# Side-chain replacements in a nanobody against a DprA winged helix protein

The target is a DprA winged helix domain-containing protein from Rhizobiaceae.

Target sequence: MSRFEDIEAATLERLRALKAKPEVTINLIDMGMPLNAAGYSQEDILTVLLALEQEKIIALAPGNRLLILKDLPQ

Starting nanobody, numbered sequentially: EVQLVESGGGLVQPGGSLTLSCAASGFTSSYNVMAWYRQAPGKKRELVAAITSSGNTIYMDSVKGRFTISRDNAKNSVYLQMNSLRAEDTAVYYCARLDLIGEGQSSWGQGTLVTVSS

The two are predicted to dock like this:
């Protein structure tokens, strides 16, 4: 299992804990702070978020907001 | 309170280059991600590039290989070098401080217009 896959899994689980569903907006701090406490750097987290945005699962927005566009992958 | 001031926008021909600058003042955090976003007319705002405080860089696919983000920690400034500009790069470009780990509030500049036109 790659490092990216570990970070991605942790990120998706955090998003599920925050009730992520299409059209939901999530505060990046609420998502990122627990992941950082678990040992993931901002760079690691941002890399996963950019990958999710490239797949059109999320969109990053001003005000430290993250918009959920699609159901999260399993 | 962090204040962000962008500069460097203007009119340029396709294939041309511009350098955007963003000066940050009033911030004391050693943990931050600085970013450039853009919003074209009729489009949603999108992330263009980001740089961590350690200097690691990340780019959206649409600009990879053409844009370079950099920072000067001594001057609290971040830059976006834009090369091989295309008409679709026309937008208002915003400097932003992303707070992924709760060190403060997000901050956005007022924007600088980049127009790529023949």
């Amino acid at each position: 299992m790659s490092r990216f896959e570990d970070i991605e899994a942790a990120t998706l689980e955090r998003l599920r804990a925050l009730k992520a569903k299409p059209e939901v907006t999530i505060n990046l701090i609420d998502m990122g702070m627990p992941l950082n406490a678990a040992g993931y750097s901002q760079e690691d987290i941002l890399t996963v978020l950019l990958a999710l945005e490239q797949e059109k699962i999320i969109a990053l927005a001003p005000g430290n907001r993250l918009l959920i566009l699609k159901d999260l992958p399993q | 309170e962090v204040q962000l001031v962008e500069s460097g926008g203007g009119l340029v021909q396709p294939g041309g280059s511009l350098t955007l600058s963003c000066a940050a003042s009033g911030f004391t955090s050693s943990y931050n991600v600085m970013a450039w976003y853009r919003q074209a007319p009729g489009k949603k705002r999108e992330l263009v590039a980001a740089i961590t405080s350690s200097g690691n860089t990340i780019y959206m696919d649409s600009v990879k290989g053409r844009f370079t983000i950099s920072r000067d920690n001594a001057k609290n400034s971040v830059y976006l070098q834009m090369n091989s500009l295309r008409a679709e790069d026309t937008a208002v470009y915003y400097c932003a401080r992303l707070d992924l780990i709760g060190e403060g509030q997000s901050s956005w500049g007022q924007g600088t217009l980049v127009t790529v036109s023949s």

All structures and binding effects here are computed, not measured.

Round 1. Problem: The starting nanobody is the first parent, or best design so far. Its CDR2 residue Asn56 packs against and hydrogen-bonds to target Glu43. True or false: N56S weakens predicted binding. Solution: False; it barely shifts, and the parent stays. Serine only grazes Glu43, so the bond seems dispensable.

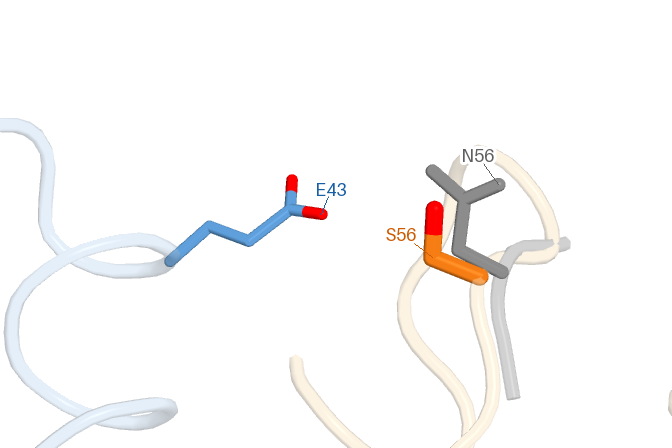
N56S near target Glu43, with the old side chain gray, the new one orange and the target blue. Throughout, dashed lines are the polar contacts of just the one model drawn; only those that persist from model to model count as bonds in the text.

Round 2. Problem: Binder Thr52 also rests against target Glu43. Does T52S improve recognition? Solution: No, predicted recognition worsens, and threonine stays. The variant has no reliable modelled placement; the lost methyl group may help seat CDR2 in this particular parent.

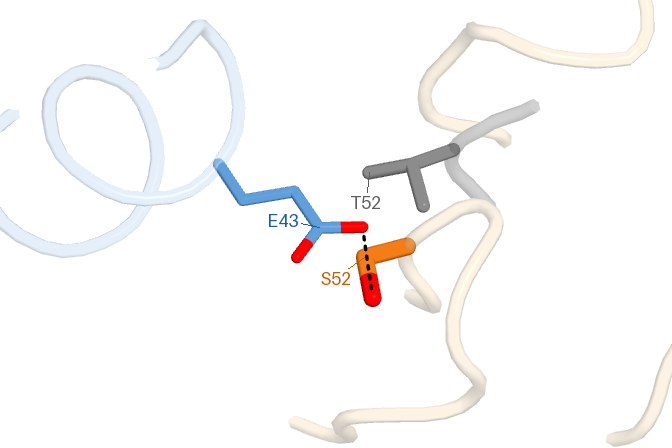
T52S beside target Glu43.

Round 3. Problem: Arg97, in the binder's CDR3, makes no steady target contact. Would R97Y bind better or worse than the parent? Solution: Neither; predicted binding is about the same, and arginine stays. Tyrosine also lacks a steady contact, though binder Asp99 gains a hydrogen bond to target Gln42.

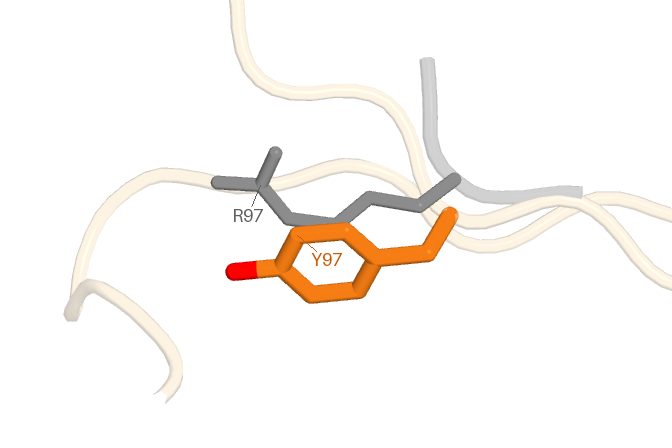
R97Y, with no target residue close enough to draw.

Round 4. Problem: Binder Ile58 lies against target Leu46 and Leu50, and binder Ser106 against target Asn64. Can I58G with S106L be regarded as beneficial? Solution: No, the pair is predicted to be detrimental and is dropped. No dependable pose emerges. Lost hydrophobic packing at 58 or added bulk at 106 could be responsible.

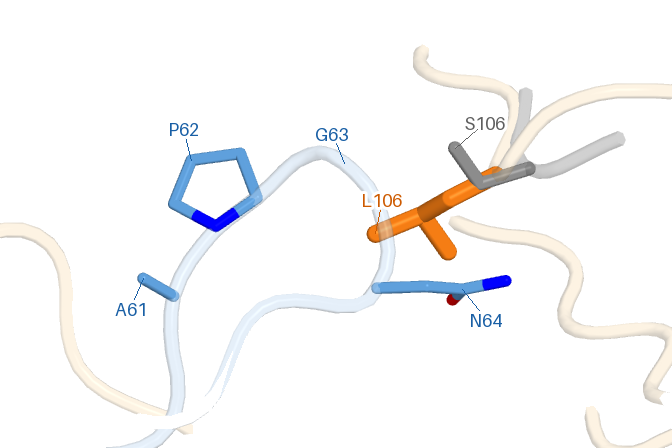
S106L near target Ala61, Pro62, Gly63 and Asn64.

Round 5. Problem: Binder Leu100 touches target Leu28 and Gln42, and its backbone hydrogen-bonds to that of target Met33. True or false: L100H weakens predicted binding. Solution: True, so leucine stays. The variant cannot be placed confidently; a polar ring probably suits this partly hydrophobic site poorly.

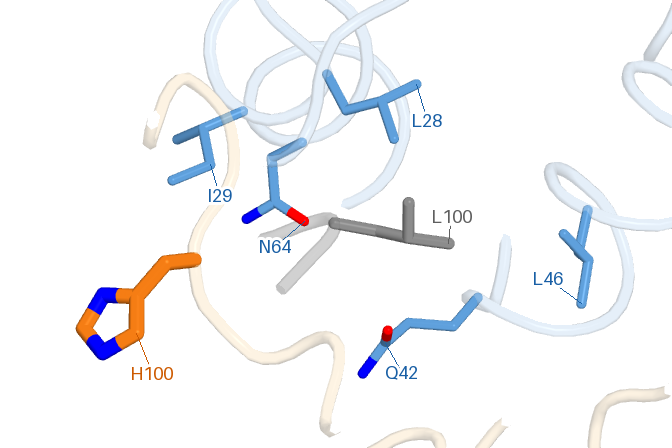
L100H among target Leu28, Ile29, Gln42, Leu46 and Asn64.

Round 6. Problem: Binder Ile58 sits on the target helix bearing Leu46 and Leu50. Does I58R improve recognition? Solution: Yes, predicted recognition improves greatly, and this becomes the parent. Arginine packs against target Leu50 and Ala51 and hydrogen-bonds to Gln54, while binder Leu98 gains contact with target Leu60. Reaching farther along the helix likely helps.

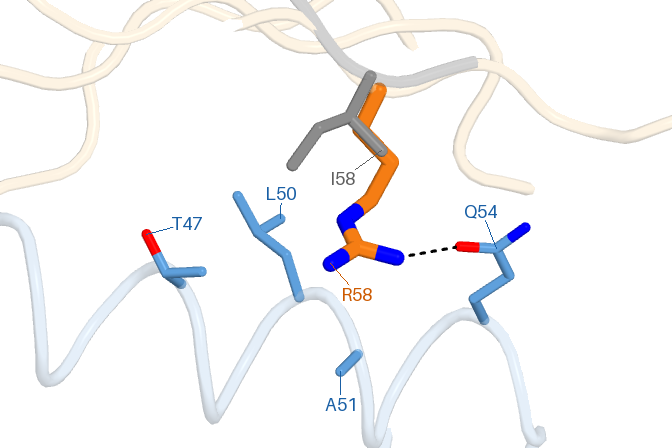
I58R beside target Thr47, Leu50, Ala51 and Gln54.

Round 7. Problem: Binder Gln105 only brushes Asn64 in a target loop. Would Q105H bind better or worse than the parent? Solution: Neither, by prediction, so it is not kept. Histidine hydrogen-bonds to Asn64, and binder Leu100 picks up target Leu49, yet these additions bring no clear benefit.

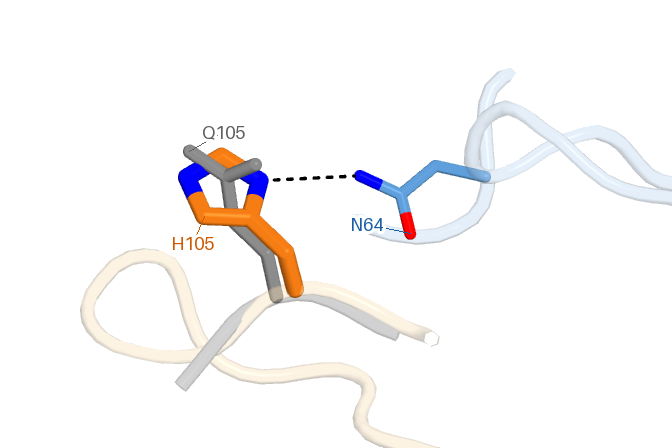
Q105H beside target Asn64.

Round 8. Problem: Binder Arg58 touches target Leu50 and Ala51 and bonds to Gln54. Can R58Y be considered beneficial for engagement? Solution: No, it is predicted to be highly detrimental, and arginine stays. Tyrosine retains only Leu50. Losing the other partners apparently outweighs new packing by binder Leu47, Ala50 and Ile101 on target Glu53, Leu50 and Met33, respectively.

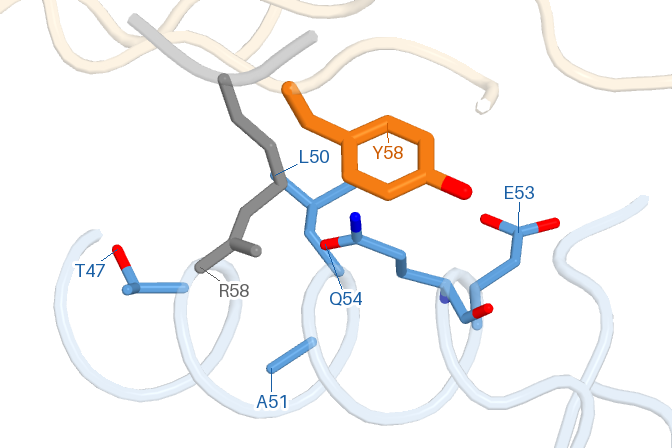
R58Y near target Thr47, Leu50, Ala51, Glu53 and Gln54.

Round 9. Problem: Binder Met34 has no steady target contact, and binder Asp99 skims target Leu28, Ile29, Gln42 and Leu46. True or false: M34T with D99G weakens predicted binding. Solution: False; it strengthens, and both replacements enter the parent. Thr34 makes no steady contact either, and Gly99 skims target Leu28, Gln42, Leu46 and Asn64. Hydrogen bonds from binder Tyr31 to target Gln42 and binder Ser106 to target Asn64 disappear, so contacts do not explain the gain. Removing a charge near hydrophobic residues may help, but neither replacement is tested alone.

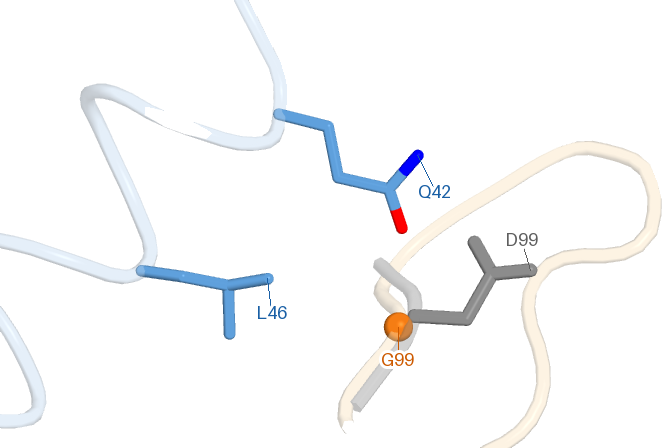
D99G near target Gln42 and Leu46.

Round 10. Problem: Binder Arg58 now lies along target Leu50, Ala51 and Gln54, hydrogen-bonding to the last. Does R58L improve recognition? Solution: No; predicted recognition is essentially unaffected, and arginine stays. Leucine packs against Leu50 and Gln54. Spanning both, which isoleucine and tyrosine do not do in earlier parents, may matter more than charge or the hydrogen bond.

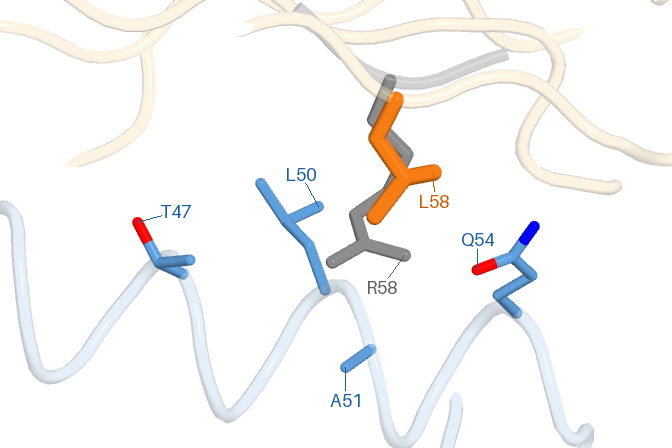
R58L beside target Thr47, Leu50, Ala51 and Gln54.

Round 11. Problem: Binder Thr52 now both touches and hydrogen-bonds to target Glu43. Would T52S bind better or worse than this parent? Solution: Neither; predicted binding is similar, and threonine stays. Serine preserves both interactions. Unlike in round 2, the methyl seems expendable, perhaps because the interface is better supported elsewhere.

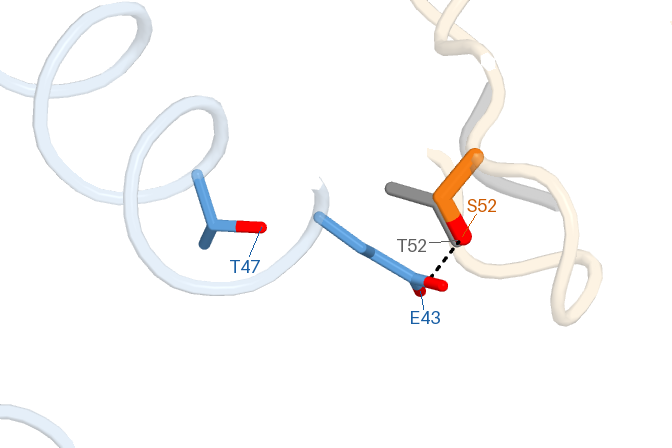
T52S near target Glu43 and Thr47.

Round 12. Problem: Binder Thr52 bonds to target Glu43, while binder Gly104 grazes target Ile29 and Gln42. Can T52K with G104W be regarded as beneficial? Solution: No, predicted engagement falls sharply, and both are dropped. Lys52 merely brushes target Glu43 and Thr47, and Trp104 leans on Gln42. Binder Asn32 gains contacts with Gln42 and Glu43, but binder Arg58 loses target Leu50. Either larger side chain might displace the binder.

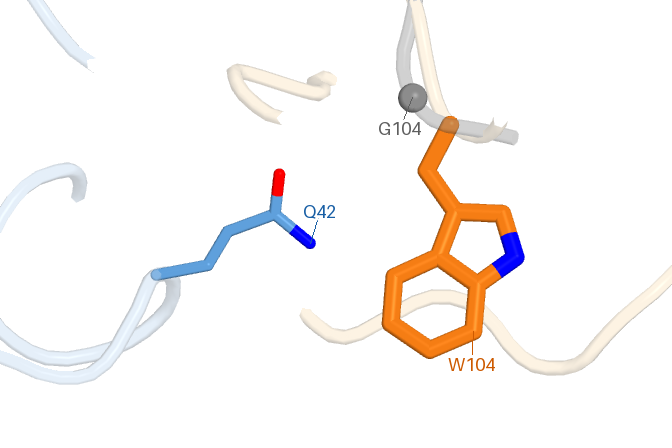
G104W beside target Gln42.

Round 13. Problem: Binder Arg58 covers target Leu50, Ala51 and Gln54; binder Leu100 nestles among target Leu28, Gly32, Gln42, Ile45 and Leu46. True or false: R58G with L100I weakens predicted binding. Solution: True, greatly, and the parent stands. Gly58 has no steady contact, and binder Tyr59 loses its backbone bond to Gln54. Ile100 keeps every partner except Gly32, making R58G the likelier cause, though it is not isolated.

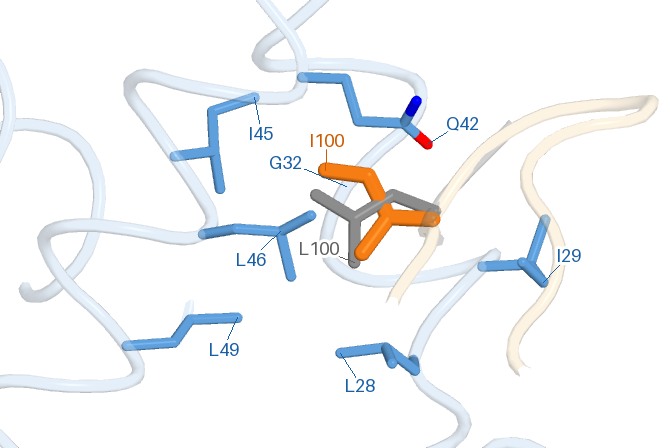
L100I among target Leu28, Ile29, Gly32, Gln42, Ile45, Leu46 and Leu49.

Round 14. Problem: Tyr31, in the binder's CDR1, rests on target Gln42. Does Y31W improve recognition? Solution: No; predicted recognition hardly changes, and tyrosine stays. Tryptophan holds no steady contact, suggesting that this packing contributes little.

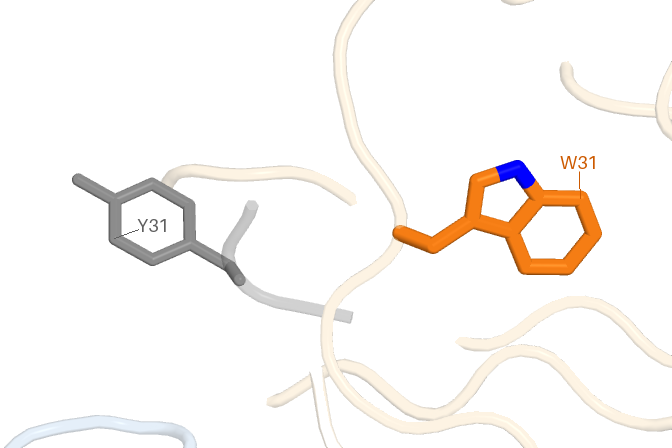
Y31W, with no target residue near enough to show.

Round 15. Problem: Binder Ser54 hydrogen-bonds to target Glu43, and binder Gly99 skims target Leu28, Gln42, Leu46 and Asn64. Would S54Y with G99M bind better or worse than the parent? Solution: About the same, by prediction, so neither is kept. Tyr54 packs against Glu43, Met99 meets Gln42, and binder Ser53 gains a backbone bond to Glu43. These contacts may offset the lost serine bond.

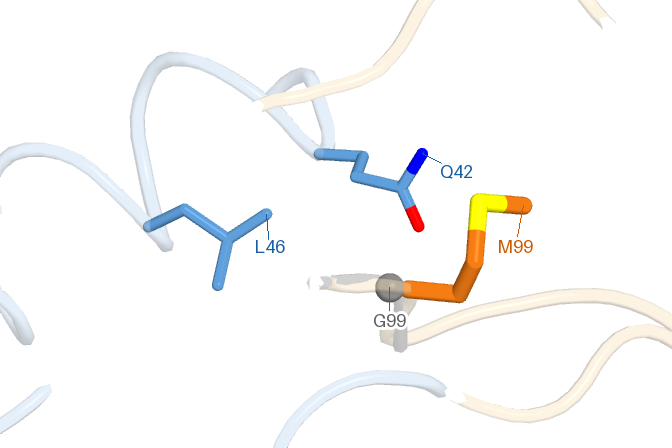
G99M near target Gln42 and Leu46.

Round 16. Problem: Binder Gly104 lightly touches target Ile29 and Gln42. Can G104S be considered beneficial for engagement? Solution: Yes, it is predicted to be beneficial and joins the parent. Serine only grazes Gln42, while binder Arg45 gains packing against target Ala61. The effect may be indirect, with serine restricting CDR3's flexibility.

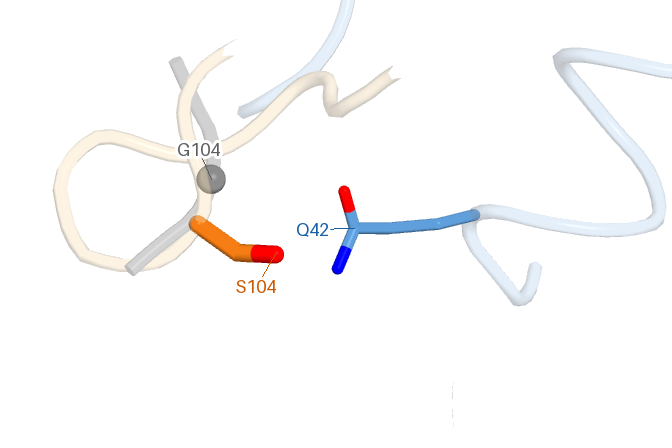
G104S beside target Gln42.

The best design overall carries M34T, I58R, D99G and G104S. Its interface is modelled confidently, and it is predicted to bind far better than the start.

Final sequence: EVQLVESGGGLVQPGGSLTLSCAASGFTSSYNVTAWYRQAPGKKRELVAAITSSGNTRYMDSVKGRFTISRDNAKNSVYLQMNSLRAEDTAVYYCARLGLIGESQSSWGQGTLVTVSS

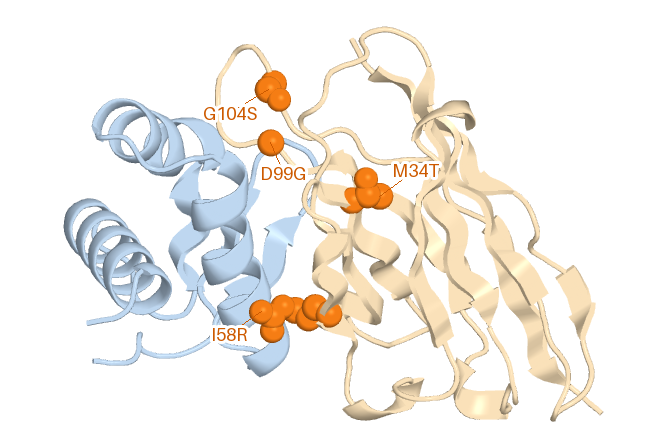
The final complex, with the target pale blue, the binder pale orange and side chains that differ from the start as orange spheres.

The predictions chiefly favor a side chain at binder position 58 that spans target Leu50 and Gln54, as arginine and leucine do. They also favor leucine at 100, against target Leu28, Ile45 and Leu46, and a small hydroxyl residue at 52, facing target Glu43, with threonine the safer choice. Serine at 104 is preferred, as is the pairing of Thr34 with Gly99. Binder framework residues Tyr37, Arg45, Glu46, Leu47 and Trp108 add modelled contacts, though their importance is untested.

The predictions disfavor tyrosine at binder position 58 and histidine at 100. Glycine at 58, lysine at 52 and tryptophan at 104 are suspect, but only on evidence from paired replacements.